Q: The target is the 5-oxoprolinase subunit PxpA, and the binder is a 66-residue helical miniprotein. Here are the two chains.
Target sequence: MAAIDINCDMGESFGNWQMGNDEAVMPYITSANIAGGYHAGDPHIMRETVELAAEHDVGIGVHPGLPDKMGFGRRKIDASPEEVRDYVVYQLGALTAFARRHGATVQHVKPHGAMYSMLSESPEHARAVMEGMLEVDDDLIYLATDMNIYEVAQDVDGLRAVFEGYVDLDYRADRSLIVEQTLEDRDPELVADRFVSIATEGVVEAANGEEISIPADSICIHGDNPNAVAVLEAIHDRVEKHEIDLVSLPEIV
Starting binder: RIEELKELLKKFMKERTKESFEEFMEVLKEAGYDEAAEFAEEMYEEGEYIAIAHYVIFSMEMEINI

In silico complex, binder last:
Amino acid sequence: MAAIDINCDMGESFGNWQMGNDEAVMPYITSANIAGGYHAGDPHIMRETVELAAEHDVGIGVHPGLPDKMGFGRRKIDASPEEVRDYVVYQLGALTAFARRHGATVQHVKPHGAMYSMLSESPEHARAVMEGMLEVDDDLIYLATDMNIYEVAQDVDGLRAVFEGYVDLDYRADRSLIVEQTLEDRDPELVADRFVSIATEGVVEAANGEEISIPADSICIHGDNPNAVAVLEAIHDRVEKHEIDLVSLPEIV
Amino acid sequence: RIEELKELLKKFMKERTKESFEEFMEVLKEAGYDEAAEFAEEMYEEGEYIAIAHYVIFSMEMEINI
Repeated sequence: MAAIDINCDMGESFGNWQMGNDEAVMPYITSANIAGGYHAGDPHIMRETVELAAEHDVGIGVHPGLPDKMGFGRRKIDASPEEVRDYVVYQLGALTAFARRHGATVQHVKPHGAMYSMLSESPEHARAVMEGMLEVDDDLIYLATDMNIYEVAQDVDGLRAVFEGYVDLDYRADRSLIVEQTLEDRDPELVADRFVSIATEGVVEAANGEEISIPADSICIHGDNPNAVAVLEAIHDRVEKHEIDLVSLPEIV
Repeated sequence: RIEELKELLKKFMKERTKESFEEFMEVLKEAGYDEAAEFAEEMYEEGEYIAIAHYVIFSMEMEINI
């Protein structure tokens, strides 16, 4: 029986502006990466998103970003390793308070945008964040979006980490992602077939036709895509057809 | 003018087409949001559509009546 997580970014609305469709997506996923209020979201949206995740028994994690709401956390901001660690600890702490109100715990950390890039490019910054999250809760899981960060996490004593894969983006043969979206929506059936291939065999067909190894513990679905629900429905049909167990991250590590 | 920009932004975010983006960008530039337009063009090329929405919304809401 293959076990895998489905994760999705959540809680990215703020004020009177709605981003994405969390309510429609939540029933189909096993882990939510909830925006920490710096790049997206706000305290009220965080509370509502935690409540929604708890109602659907979805694992709750923080999606921390740099303090750049205007740029959605995509702009580079200089920060020392200690400063970025504290950004994560702050956002994690805020989310933990809301989770506790619903009898839930925070299970994981998945950094966003330019913060992710900073950690991917600097082992010193990555280690600071990883050590900082463990100071808050030594049961937290790091959700690594590339192999470089996953390898840094393996060197941090006591840290559990999982590796993330993608099915709604194409891979190059060197395992890098092709992020240029086509003008056409992805075929939900193609995406679901990729999901099965990764979940059961740890492989996917790269854009050049070559089979490559993607030993993912969790698959990210971009919930803001117009066809995200159709994709998730196709994935769930495949899960019922194949020997795949959809579980949250604590059950995988 | 602001309301037109909001509707065009919502249309672009729903449709995700080059046509809807260009329609939105034309009005955004005409309204004088040059910095937001520059950011939006960069993010559009990178497929970062939520970032466009954030920057444009903040640009419109940070502007105080003269």
Where do they meet?

A: On a group of target loops. Phe14, Trp17, Met19, Met70 and Phe72 offer greasy surface, Arg74 and Arg75 carry positive charge, Asp224 is negative, and Pro226 lies near it. The binder covers most of this with its fourth helix, residues Ile50 to Phe58. Arg16 pairs with the target's Asp224, and Glu48 with its Arg74. All the structures here, and every gain or loss in binding, are a computer model's predictions; nothing was observed in an experiment.

Q: Round 1 makes two substitutions in helix 4, His54→Asp and Ile57→Phe. Is the variant a stronger binder than the starting design, or a weaker one?

A: A weaker one, by prediction, so the start remains the running best. His54 touches the target's Phe14, Ala40 and Phe72, and its side chain hydrogen-bonds to the backbone of Lys69. Asp54 keeps only Phe72 and gains a hydrogen bond with Trp17. Phe57 still covers Phe14 and Trp17. A likely reason is that a small, charged Asp suits this greasy spot poorly, though the pair was tested together.

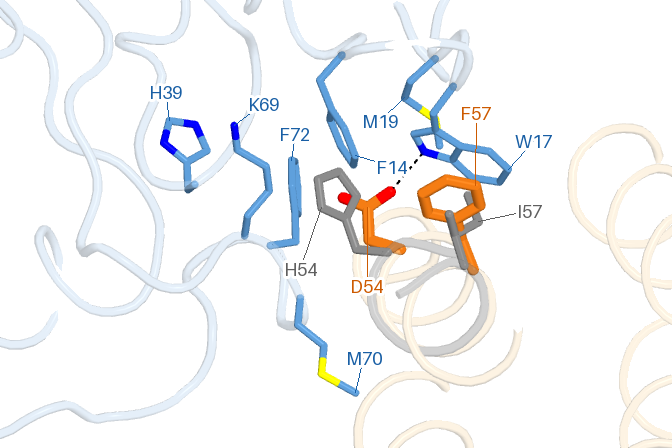
His54→Asp and Ile57→Phe near the target's Phe14, Trp17, Lys69 and Phe72; old side chains are gray, new ones orange and target residues blue. Here and below, any dashes link polar atoms that lie close in one sampled model; the text goes by what most predictions agree on, which may be fewer bonds.

Q: Round 2 substitutes Ile50→Trp and His54→Asn. Would that hurt how the binder sticks to the target?

A: Yes, it's predicted to hurt. Ile50 rests against the target's Phe72 and Asp224 before the change. Afterwards the model settles on no reliable position for either new side chain, so the contacts can't say which one is at fault. Trp may simply be too bulky for Ile50's place.

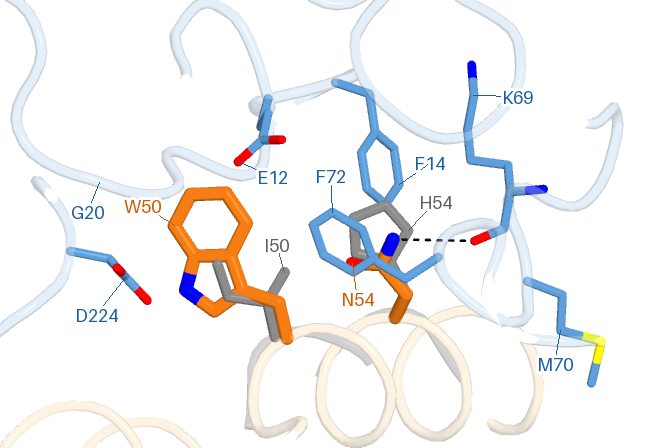
Ile50→Trp and His54→Asn, with the target's Phe14, Lys69, Phe72 and Asp224.

Q: Round 3 substitutes Ala51→Pro in helix 4 and Glu61→Met in the loop after it. Should this variant be prioritized?

A: No, deprioritize it; predicted binding falls. Ala51 touches the target's Phe72, and Glu61 hydrogen-bonds with Trp17. Neither replacement is placed reliably. Proline generally disrupts helices, which probably matters here, but Met61 isn't cleared of blame.

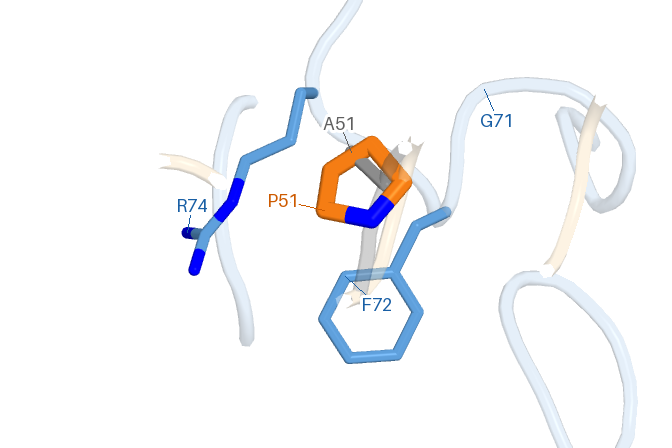
Ala51→Pro beside the target's Gly71, Phe72 and Arg74.

Q: Round 4 puts larger side chains on helix 4, Ala51→Leu and His54→Trp. Stronger or weaker?

A: Much weaker, the model expects. Again it finds no dependable placement for either residue. Ala51 sits close against Phe72, so crowding is a reasonable inference, but the two substitutions can't be separated.

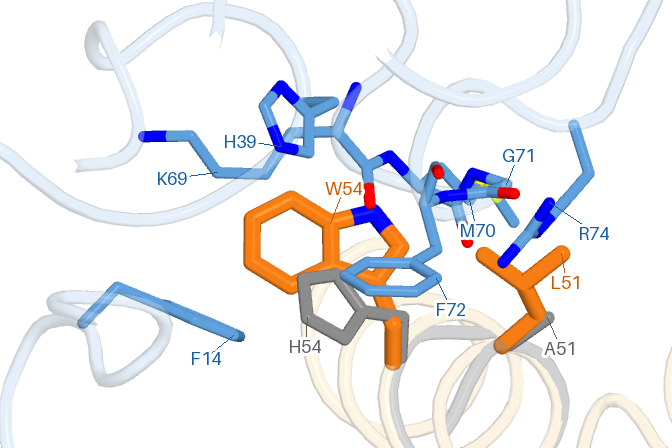
Ala51→Leu and His54→Trp laid onto the earlier design's pose, near the target's Phe14, Lys69 and Phe72.

Q: Round 5 substitutes Met25→Leu in helix 2 and Ile50→Met in helix 4. Does it hurt?

A: No, there is likely no real effect, and the running best stays. Residue 25 doesn't contact the target before or after. Met50 keeps Phe72 and trades Asp224 for Met19. One greasy side chain replaces another, which probably explains the tie.

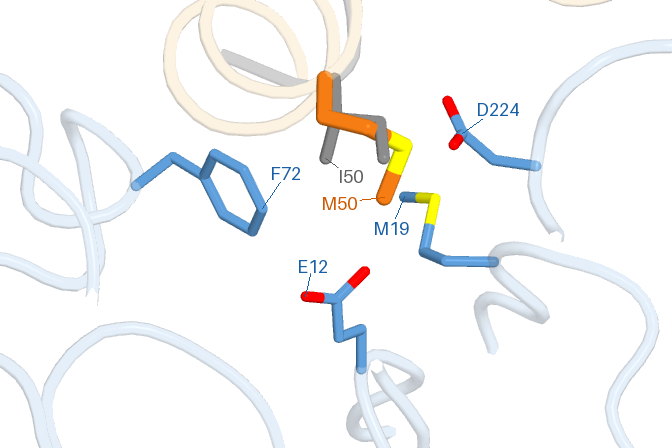
Ile50→Met near the target's Met19, Phe72 and Asp224.

Q: Round 6 substitutes His54→Tyr in helix 4 and Met62→Leu in the closing loop. Is it worth prioritizing?

A: Yes, prioritize it; predicted binding rises by a large margin. Tyr54's side chain hydrogen-bonds to the backbones of the target's Glu12 and Gly41, giving up His54's bond to Lys69's backbone. It also lies against Phe14, Met19, Ala40, Lys69 and Phe72. Residue 62 has no steady contact either way. Tyr's larger aromatic ring with a polar end plausibly suits this mixed pocket. Tyr54 and Leu62 both carry forward in the new running best.

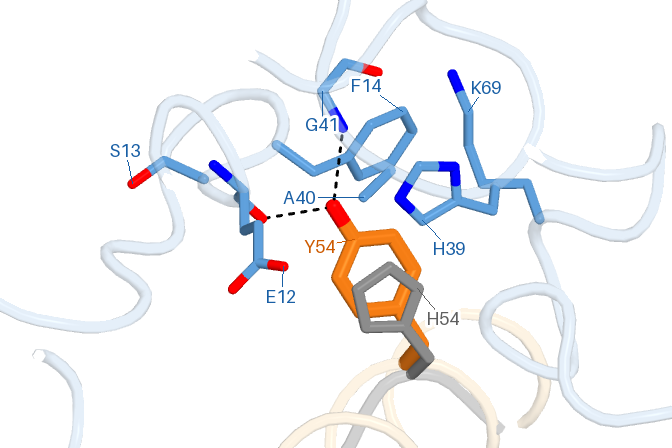
His54→Tyr among the target's Glu12, Phe14, Ala40, Gly41 and Lys69.

Q: Round 7 starts from that design and substitutes Glu48→Asp, Tyr54→His and Glu63→Asn. Stronger or weaker?

A: Weaker, by prediction, so the running best holds. His54 returns to its old contacts, losing the bonds to Glu12 and Gly41 and the touch on Met19. Asp48 keeps its salt bridge with the target's Arg74, and residue 63 makes no steady contact. The lost Tyr54 contacts are the likeliest cause, though three changes came together.

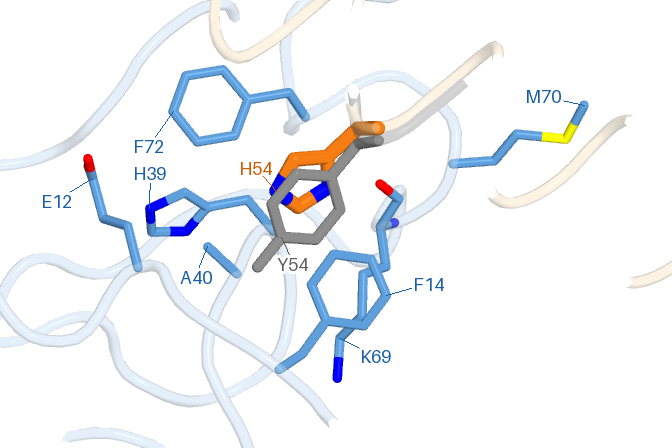
Tyr54→His near the target's Glu12, Phe14, Ala40, Lys69 and Phe72.

Q: Round 8 substitutes Lys14→Ser at the end of helix 1 and Thr17→Ser in the next loop. Does this hurt?

A: No, binding is predicted to stay about level. Residue 14 only grazes the target's Pro226 in both versions, and residue 17 has no steady contact. With so little at stake in either place, a tie is unsurprising. Neither substitution is kept.

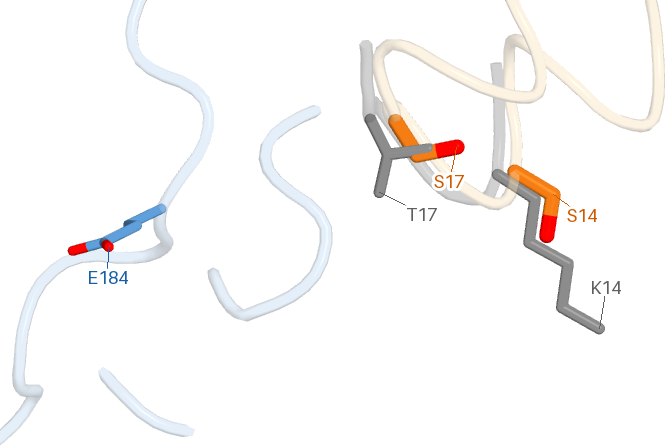
Lys14→Ser and Thr17→Ser, with the target's Glu184.

Q: Round 9 combines Tyr44→Phe in helix 3 with Glu48→Asp and Ile50→Met. Any reason to prioritize it?

A: No particular reason; predicted binding is essentially unchanged. Residue 44 doesn't reach the target. Asp48 still pairs with Arg74, as expected when the negative charge is kept. Met50 holds Met19, Phe72 and Asp224 and adds Glu12. The running best stands.

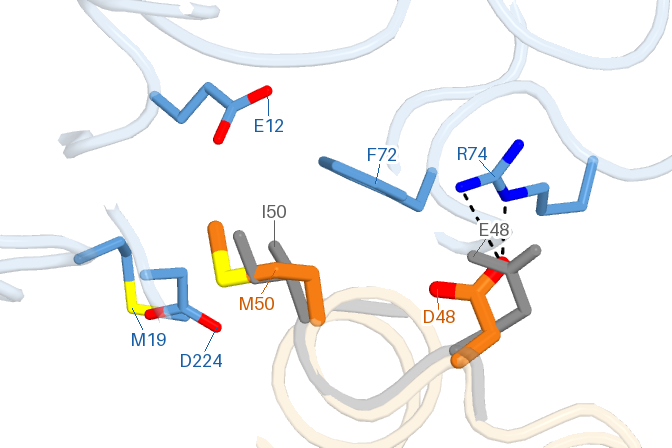
Glu48→Asp and Ile50→Met near the target's Met19, Phe72, Arg74 and Asp224.

Q: Round 10 substitutes Arg16→Glu in the first loop, Phe58→Trp in helix 4 and Glu61→Ala. Stronger or weaker?

A: A weaker binder, the model predicts. Arg16 makes a salt bridge with the target's Asp224, bonds to its backbone and touches Pro226; Glu16 keeps only Pro226. Trp58 retains Phe14, Lys69 and Met70, while Ala61 drops a slight touch on Trp17. Placing a negative charge near Asp224 is the plainest suspect, but it wasn't tested alone.

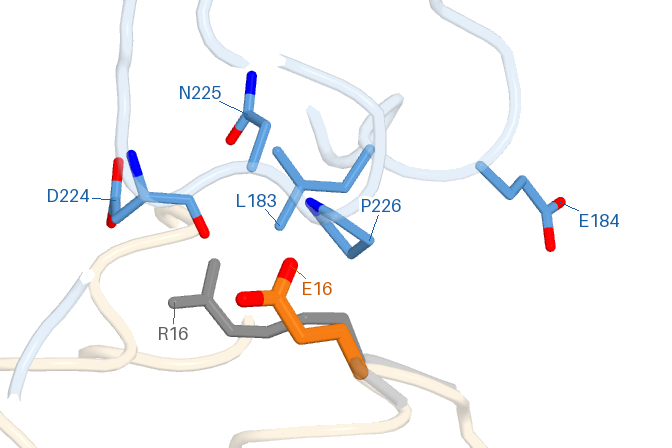
Arg16→Glu near the target's Asp224 and Pro226.

Q: Round 11 substitutes Glu15→Gln, Arg16→His and Glu48→Arg. Would that hurt binding?

A: Probably not; the prediction is no real change. His16 still touches Asp224 and Pro226 but loses the salt bridge and hydrogen bond. Arg48 sits near the target's Arg74, like charge by like charge. Gln15 grazes Pro226 as Glu15 did. The contacts don't explain why these losses cost so little. The running best keeps its original residues.

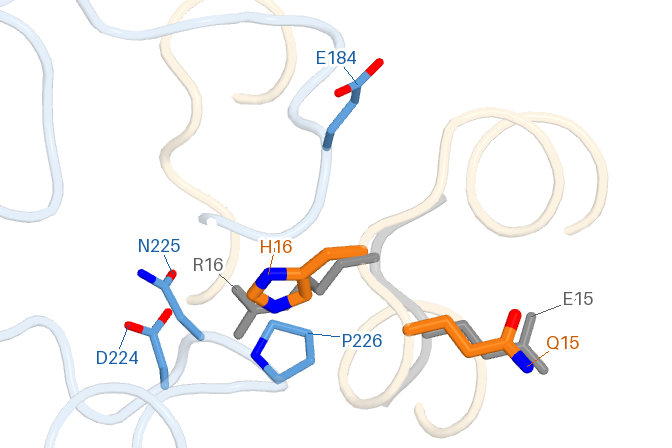
Glu15→Gln and Arg16→His near the target's Glu184, Asp224 and Pro226.

Q: Round 12 trims helix 4 with Phe58→Val and substitutes Met60→Leu. Should it be prioritized?

A: There's no particular reason to; predicted binding is about the same. Val58 keeps Met70 but loses Phe14 and Lys69, and Leu60 loses a faint touch on Trp17. Ser59 gains contact with Met70, which may offset part of the loss. The running best is unchanged.

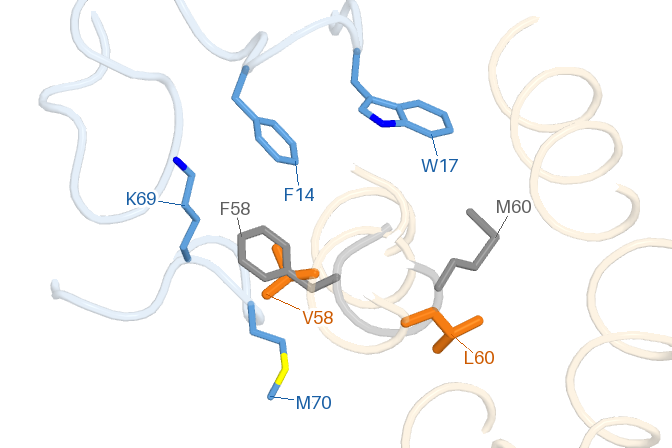
Phe58→Val and Met60→Leu near the target's Phe14, Trp17, Lys69 and Met70.

Q: Round 13 brings polar side chains to helix 4, Ile50→Thr and Tyr55→Lys. Stronger or weaker?

A: Far weaker, by prediction. Thr50 keeps Met19 and Phe72 but loses Asp224. Lys55 keeps Met70 and the backbone-to-backbone hydrogen bond there, yet its positive charge now lies close to the target's Arg75. That repulsion is a likely contributor, though Thr50 may share the blame.

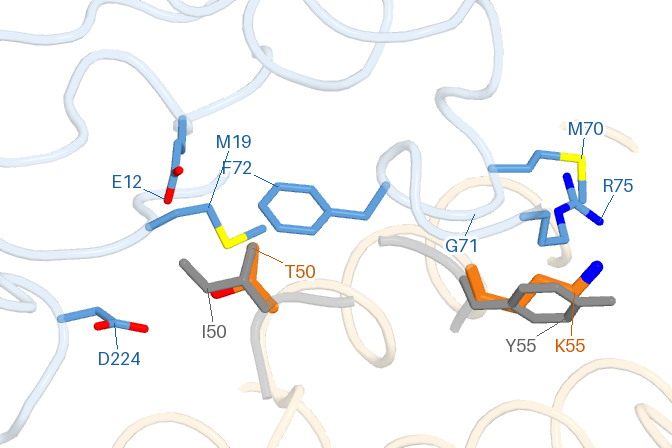
Ile50→Thr and Tyr55→Lys near the target's Met19, Met70, Phe72, Arg75 and Asp224.

Q: Round 14 substitutes Glu48→Pro and Ala51→Phe where helix 4 begins. Does it hurt?

A: Yes, badly, according to the model. Glu48's salt bridge with Arg74 and Ala51's contact with Phe72 are both in doubt, because neither new side chain gets a trustworthy position. Phe51 is much bulkier than Ala and may not fit, but Pro48 could matter as well.

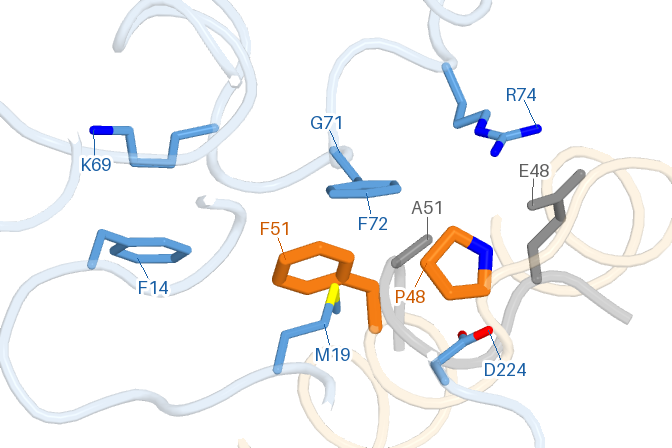
Glu48→Pro and Ala51→Phe near the target's Phe72 and Arg74.

Q: Round 15 substitutes Lys10→Asn in helix 1, Phe39→Met in helix 3 and Phe58→Met in helix 4. Is it one to prioritize?

A: No, deprioritize it; predicted binding falls. Asn10 only grazes Trp17, where Lys10 rests firmly. Met39 loses Phe39's contacts with the target's Gly71 and Arg75. Met58 keeps Phe14, Lys69 and Met70. The weakened contacts at 10 and 39 fit the drop, but nothing separates the three.

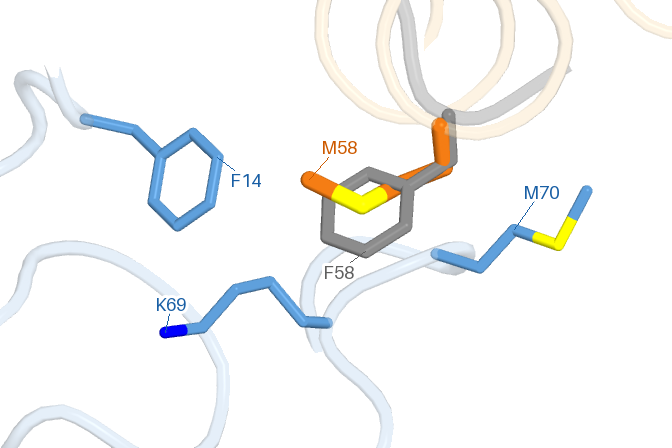
Phe58→Met near the target's Phe14, Lys69 and Met70.

Q: Round 16 substitutes Met25→Gln, Ile50→Met and Tyr54→His. Stronger or weaker than the running best?

A: Much weaker, the model predicts. His54 keeps the bond to Glu12's backbone but loses Gly41's, along with contact with Lys69. Met50 holds all of Ile50's contacts, and residue 25 touches nothing. Leu9 and Lys10 also come away from Trp17. Losing Tyr54 again looks the likeliest cause, since Met50 was tolerated twice before.

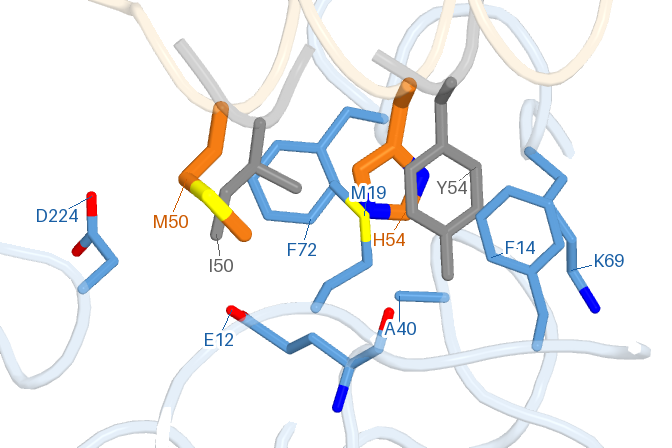
Ile50→Met and Tyr54→His near the target's Glu12, Phe14, Met19, Lys69 and Asp224.

Q: Round 17 substitutes Tyr44→Phe, Glu48→Asp and Glu63→Asp. Would this hurt?

A: No, it should help, by prediction. Asp48 keeps the salt bridge with Arg74, and Asp63 now grazes Trp17. Tyr54 adds a bond to Ser13's backbone, Ser59 touches Met70, and Leu62's backbone hydrogen-bonds to Trp17. Phe44 still has no target contact. These extra contacts fit the gain, but no single substitution can claim it. All three carry forward.

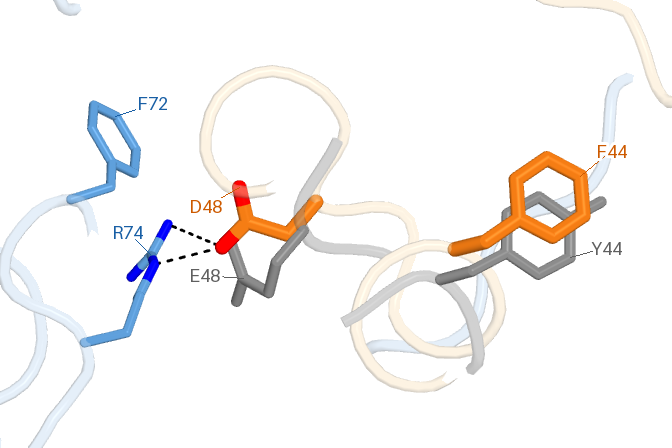
Tyr44→Phe and Glu48→Asp, with the target's Phe72 and Arg74.

Q: Which design is best overall?

A: The one from round 17, predicted to bind far more strongly than the start. It carries Tyr44→Phe, Glu48→Asp, His54→Tyr, Met62→Leu and Glu63→Asp.
Final binder: RIEELKELLKKFMKERTKESFEEFMEVLKEAGYDEAAEFAEEMFEEGDYIAIAYYVIFSMELDINI

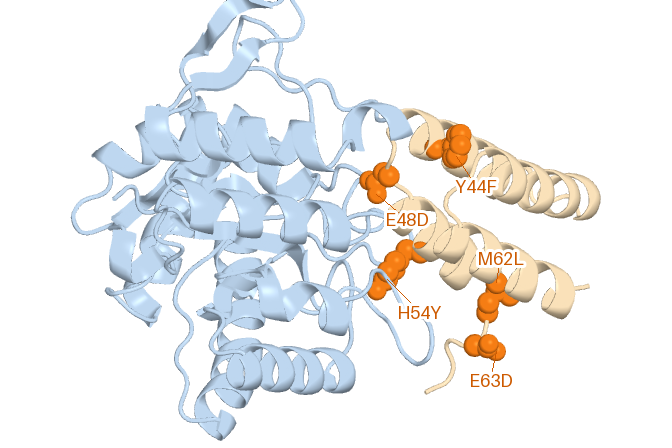
The whole final complex, target pale blue and binder pale orange, with the side chains that differ from the start as orange spheres.

Q: So what does this target want from a binder?

A: The predictions favor a helix laid along the greasy loops, with Tyr at 54 as its centerpiece. An aromatic ring with a polar end can cover Phe14 and Phe72 while bonding to nearby backbone. Both returns to His came with losses, and Asp, Asn and Trp fared poorly too, always alongside other changes.

Position 50 favors a greasy, medium-sized side chain: Ile and Met are interchangeable, while the variants with Trp or Thr lose. Position 51 is best left as small Ala, since the variants with Pro, Leu or Phe all fall. At 55, keep Tyr and avoid Lys near the target's Arg75. Position 58 is more forgiving: Val is tolerated, and the losses with Trp or Met came in mixed company.

Charge matters less evenly. Near Asp224, Arg16 makes the fullest contacts and His is tolerated, but Glu is a poor bet. Near Arg74, Asp or Glu makes a sensible salt bridge, yet Arg48 cost nothing noticeable, so that bridge may add little. Pro48 is best avoided. Lys10 and Phe39 are worth keeping for their contacts with Trp17 and Gly71, though their separate value remains untested.